Researcher: An arginine on a loop between helices marks this site on the alkyl hydroperoxide reductase AhpD from Alphaproteobacteria.

The target sequence is: MTLEQLRELIPDYAKDIRLNLGSLANETTLTDQQKWGAFLASAVAIGQPQVVKAFETEAAARLTPQAIDAAHAAAAIMAMNNVYYRSLHLLSNHEYQTLRAGLRMNVLANPGVEKVDFELWSLAVSAINGCGMCLDSHEVELKKHAVPALNIQAALRIASVVAAASAVLRSIP

The starting minibinder, 63 residues long, is: SLEEIRFFEEAYRAAKKEYDAVAARIRAAGGGSSDEDDDEVQDYGYQLDYLQAVIDKARAEAQ

Modeller: All structures and binding effects here are computed, not measured. Each step mutates the binder and is compared with the baseline, the best design so far. Residues numbered above 63 are the target's.

Researcher: Binder Phe7 rests against target His94 and Thr98, and Gln42 against Met105, Asn106 and Ala109. What do Phe7 to Asn and Gln42 to Phe do to affinity?

Modeller: They lower predicted affinity, and no reliable pose emerges. Losing a ring or crowding the surface near Met105 could each be responsible.

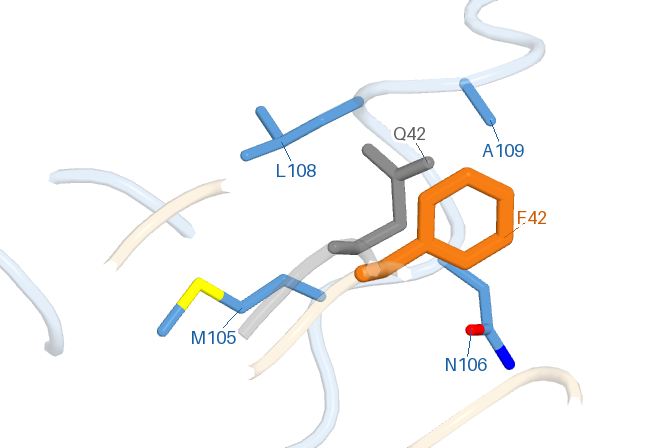
Gln42 to Phe beside target Met105, Asn106 and Ala109, with the old side chain gray, the new one orange and target residues blue. Dashes in these pictures mark polar contacts in a single prediction; some don't hold up in repeat predictions, and the text doesn't count them.

Researcher: Phe8 contacts target His94 and Gln97, and Glu40 grazes Arg100. Tyr46 nestles among Met78, Asn81, Tyr85, Met105 and Leu108 and hydrogen-bonds to His138. How does a variant with Phe8 to Asn, Glu40 to Trp and Tyr46 to Phe compare with the baseline?

Modeller: Its predicted binding falls short. The pose is uncertain, though removing Phe8's ring and Tyr46's hydroxyl plausibly costs packing and a hydrogen bond.

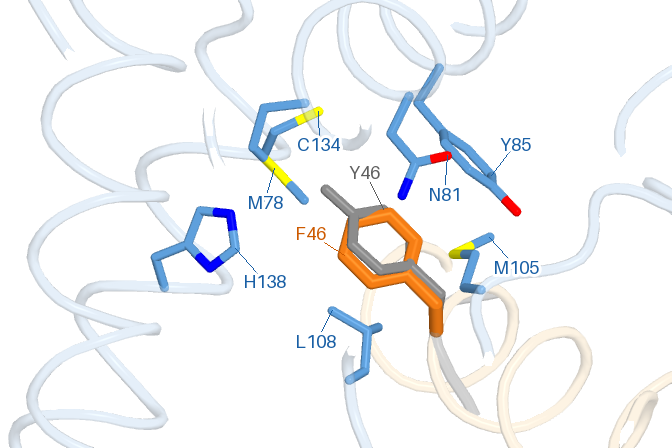
Tyr46 to Phe among target Tyr85, Met105, Leu108 and His138.

Researcher: Leu51 only brushes target Gln97. Does Leu51 to Asp strengthen binding?

Modeller: No, predicted binding gets much weaker, with no dependable pose. That faint contact doesn't explain the drop. Aspartate may destabilize the helix or put a charge where water is scarce.

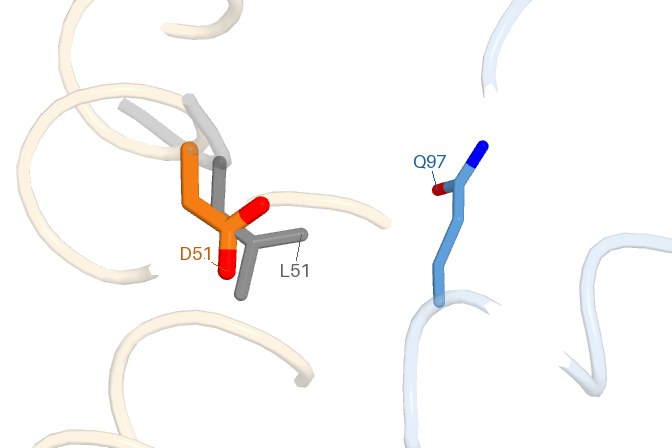
Leu51 to Asp next to target Gln97.

Researcher: Tyr44 leans on target Arg100, Tyr46 fills its niche by Met105, and Tyr50 touches Tyr85 and Met133 while hydrogen-bonding to His89's backbone. Are Tyr44 to Glu, Tyr46 to Leu and Tyr50 to Asn predicted to strengthen or weaken binding?

Modeller: They are predicted to weaken it greatly, and the binder cannot be placed reliably. Removing three aromatic rings probably strips much of the second helix's packing surface.

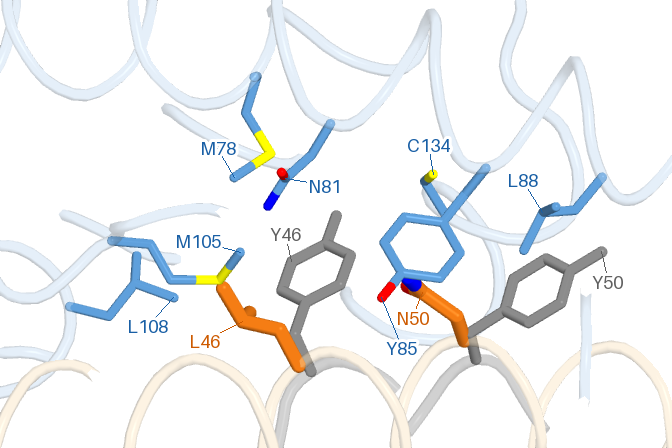
Tyr46 to Leu and Tyr50 to Asn, overlaid on the earlier pose, near target Tyr85, Leu88 and Met105.

Researcher: Phe8 lies against target His94 and Gln97, and Val54 against Met133. True or false: Phe8 to His with Val54 to Phe makes a weaker binder.

Modeller: True, predicted binding weakens. Without a trustworthy pose, I can only suggest that histidine is too polar or phenylalanine too bulky. The starting design remains the baseline.

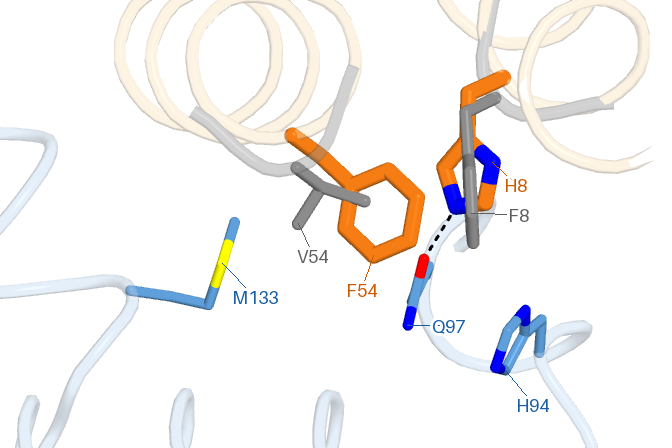
Phe8 to His and Val54 to Phe with target His94, Gln97 and Met133.

Researcher: Asp39, on the binder's second helix, forms a salt bridge with target Arg104. What does Asp39 to Phe do to affinity?

Modeller: It raises predicted affinity, and this becomes the baseline. The ring lies along the target loop at Gly102, Leu103 and Arg104, while binder Asp35 and Glu36 take over pairing with Arg104. Phe8 also gains Thr98, although Gln42 loses Met105 and Ala109, and Tyr46 loses Met78. Glycine leaves the loop's backbone accessible to a flat ring, so the binder probably gains packing without sacrificing charge pairing.

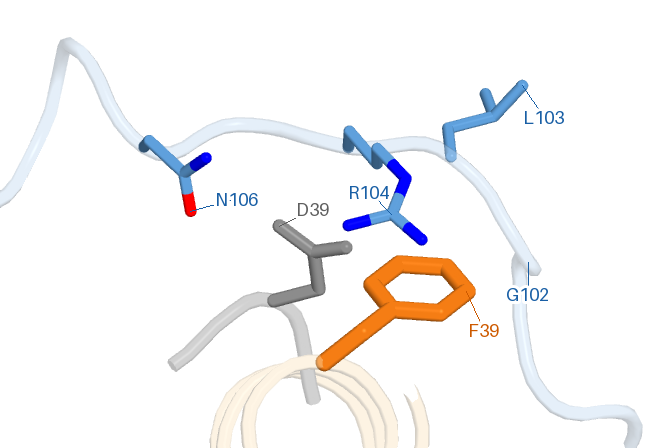
Asp39 to Phe beside target Gly102, Leu103 and Arg104.

Researcher: On the first helix, Phe8 now touches target His94, Gln97 and Thr98, and Ala11 meets Thr98. How does Phe8 to Glu with Ala11 to Glu compare with the baseline?

Modeller: It falls far short in predicted affinity. Glu8 hydrogen-bonds to His94 and Glu11 still meets Thr98, but the packing from position 8 disappears and Phe7 loses His94. This patch seems to prefer nonpolar cover to carboxylates, which are costly to pull from water.

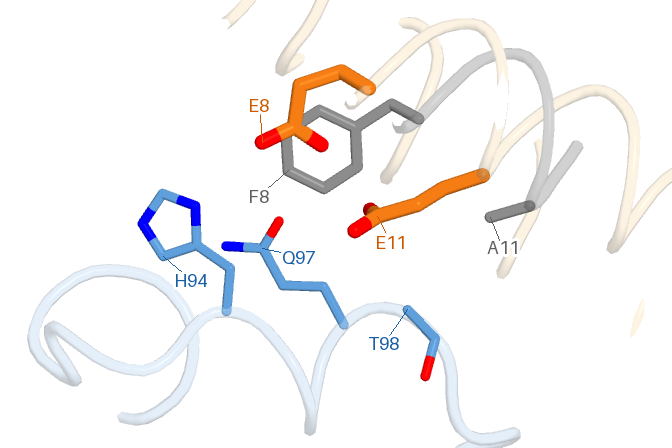
Phe8 to Glu and Ala11 to Glu facing target His94, Gln97 and Thr98.

Researcher: Glu36 pairs with target Arg104, Asp43 bonds to Arg100 and Gly102's backbone, and Tyr46 contacts Met105 and Leu108. Do Glu36 to Val, Asp43 to Glu and Tyr46 to Arg strengthen binding?

Modeller: No, modelled binding is much weaker. Glu43 keeps the old partners and adds Ala101's backbone, while Arg46 bonds to Leu103's backbone but gives up Leu108. Neither Val36 nor Asp35 pairs with Arg104. The added hydrogen bonds apparently cannot repay the lost packing and salt bridges.

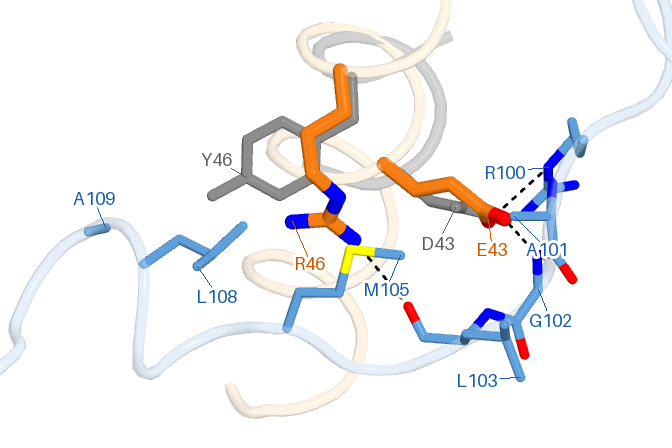
Asp43 to Glu and Tyr46 to Arg near target Arg100, Gly102, Leu103 and Met105.

Researcher: Gln47 hydrogen-bonds to target Thr98's backbone and rests on Arg100, while Lys57 skims Met133. Should Gln47 to Glu with Lys57 to Tyr strengthen or weaken binding?

Modeller: The pair is predicted to weaken it sharply, leaving the pose unresolved. One possible cause is that charged glutamate cannot donate a hydrogen bond to a backbone carbonyl as glutamine can.

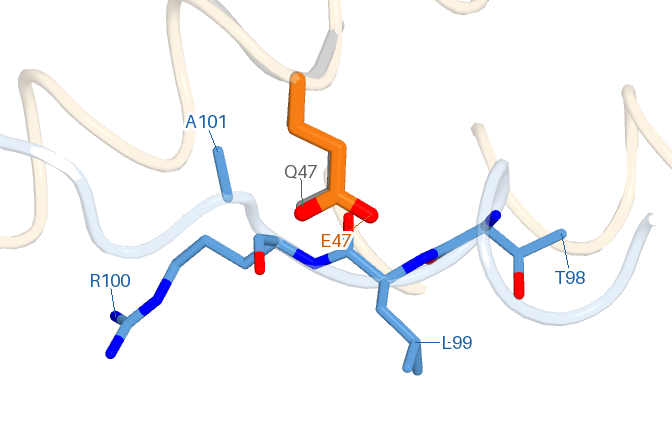
Gln47 to Glu, superimposed on the earlier pose, by target Thr98, Leu99 and Arg100.

Researcher: Asp35 pairs with target Arg104, Tyr46 meets Met105 and Leu108, and Gln47 meets Thr98 and Arg100. True or false: Asp35 to Glu, Tyr46 to Trp and Gln47 to Ile together weaken binding.

Modeller: True, as computed. Ile47 sits against Leu99 and Arg100, but Glu35 hardly reaches Arg104, Trp46 keeps only Met105, and Tyr50 loses Leu88. Those losses may outweigh anything isoleucine offers.

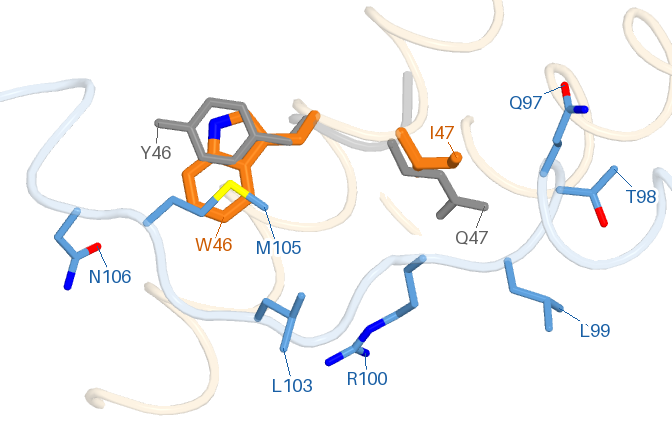
Gln47 to Ile and Tyr46 to Trp with target Leu99, Arg100 and Met105.

Researcher: Glu4 grazes target His94, Phe39 covers Gly102 through Arg104, and Tyr50 contacts Tyr85, Leu88 and Gln97. What do Glu4 to His, Phe39 to Tyr and Tyr50 to Ile do to affinity?

Modeller: They lower predicted affinity substantially, even though Tyr39 adds hydrogen bonds to Arg100, Gly102 and Asn106. His4 has no steady partner, Ile50 trades Leu88 for Met133, Phe7 and Phe8 shed contacts, and Asp35's salt bridge goes. With gains elsewhere too, the contacts don't identify a cause.

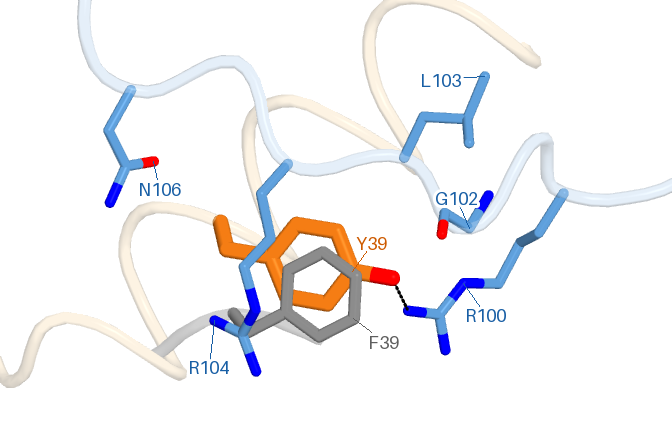
Phe39 to Tyr beside target Arg100, Gly102, Arg104 and Asn106.

Researcher: Asp43 makes a salt bridge to target Arg100 and a hydrogen bond to Gly102's backbone. How does Asp43 to Trp compare with the baseline?

Modeller: Its predicted binding is far poorer, with no credible pose. This lone mutation suggests that a small carboxylate fits the loop in a way a bulky, neutral indole cannot.

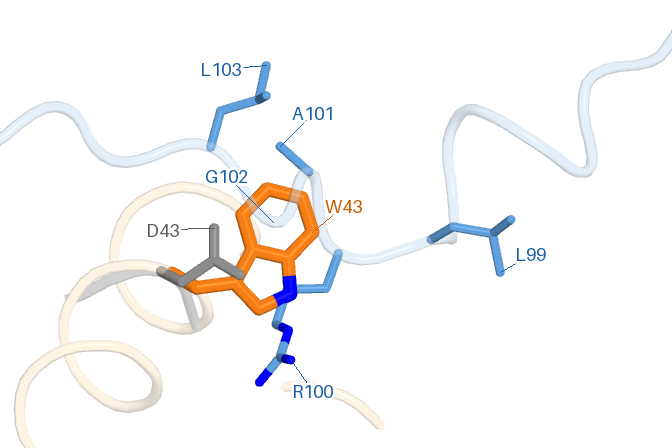
Asp43 to Trp, placed on the earlier pose, near target Arg100, Ala101 and Gly102.

Researcher: Glu40 now forms a salt bridge with target Arg100, and Gln47 still bonds to Thr98's backbone. Do Glu40 to Lys and Gln47 to Leu strengthen binding?

Modeller: Yes, predicted binding strengthens, and both mutations carry forward. Lys40 scarcely touches Arg100, while Leu47 fits against Thr98, Leu99 and Arg100. Nonpolar packing may more than repay the lost polar bonds, though neither mutation is tested alone. The earlier isoleucine had different companions, so it need not contradict this.

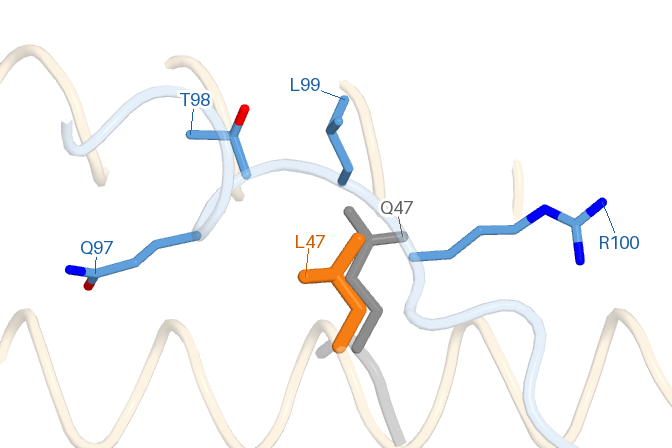
Gln47 to Leu alongside target Thr98, Leu99 and Arg100.

Researcher: Glu4 only brushes target His94, as Glu36 now does Arg100 and Arg104, and Lys40 does Arg100. Are Glu4 to Lys, Glu36 to Ile and Lys40 to Leu expected to strengthen or weaken binding?

Modeller: They are predicted to strengthen it, and all three join the baseline. Lys4 settles against His94 and Leu40 against Arg100, while Ile36 makes no lasting contact. Leucine plausibly covers the arginine's hydrocarbon stem and removes a like charge, but its share of the gain is unknown.

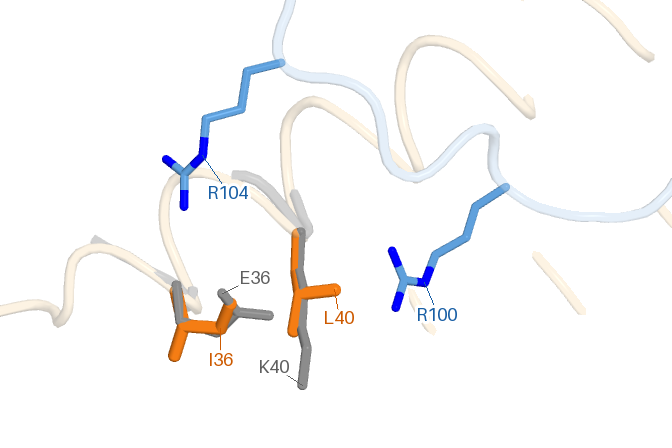
Lys40 to Leu and Glu36 to Ile with target Arg100 and Arg104.

Researcher: Asp35 pairs with target Arg104, and Tyr44 lies on Arg100. True or false: Asp35 to Trp with Tyr44 to Gln weakens binding.

Modeller: True, and the predicted loss is large. No pose is dependable, but giving up contacts with both arginines is a likely cause.

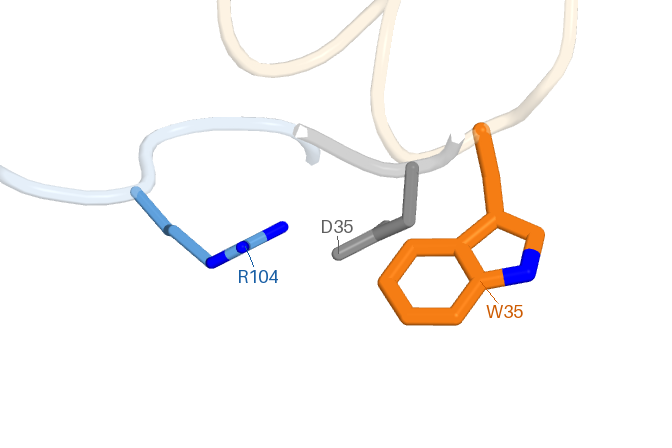
Asp35 to Trp, overlaid on the earlier pose, beside target Arg104.

Researcher: Lys4 rests on target His94, and Tyr44 on Arg100. What do Lys4 to Gly and Tyr44 to Phe do to affinity?

Modeller: They lower predicted affinity greatly and leave the placement uncertain. Glycine may loosen the first helix, or the tyrosine hydroxyl may matter more than its contacts suggest.

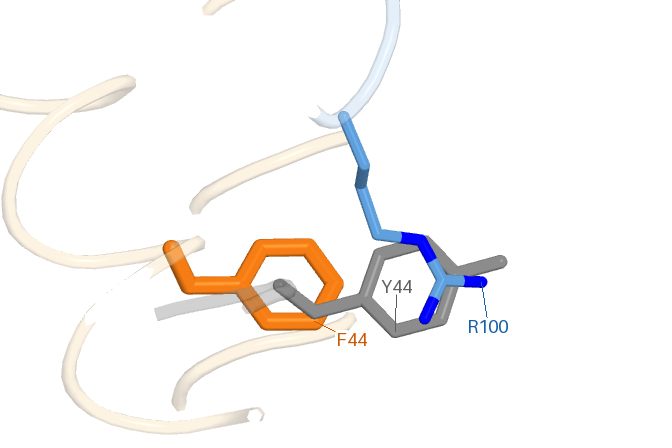
Tyr44 to Phe next to target Arg100.

Researcher: Which design is best overall?

Modeller: The one carrying Glu4 to Lys, Glu36 to Ile, Asp39 to Phe, Glu40 to Leu and Gln47 to Leu. Its interface is confidently modelled, and its predicted binding is far better than the start's.

Its sequence is: SLEKIRFFEEAYRAAKKEYDAVAARIRAAGGGSSDIDDFLVQDYGYLLDYLQAVIDKARAEAQ

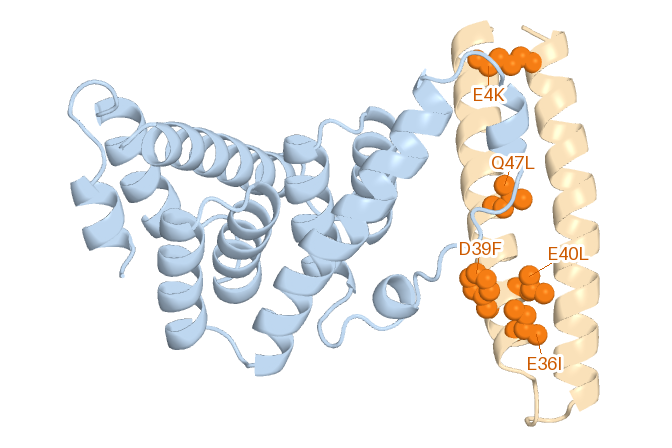
The whole final complex, with the target pale blue, the binder pale orange and side chains that differ from the start as orange spheres.

Researcher: What does this target want from a binder?

Modeller: The predictions favor nonpolar packing along the target's Leu99 to Arg104 loop, supported by well-placed acids. On the binder, that means Phe39 over Gly102, leucines at 40 and 47 and Tyr44 around Arg100, Asp43 pairing with Arg100, and Asp35 with Arg104. Alongside, binder Tyr46 covers Met105 and Leu108, and Tyr50 covers Tyr85 and Leu88. On the first helix, Lys4, Phe7, Phe8 and Ala11 meet the patch around His94 and Thr98.

The predictions most clearly disfavor tryptophan at 43 and aspartate at 51. From combined mutations, they also argue against trading interface aromatics for polar side chains, placing glutamate at 47, or adding hydrogen bonds at the expense of packing.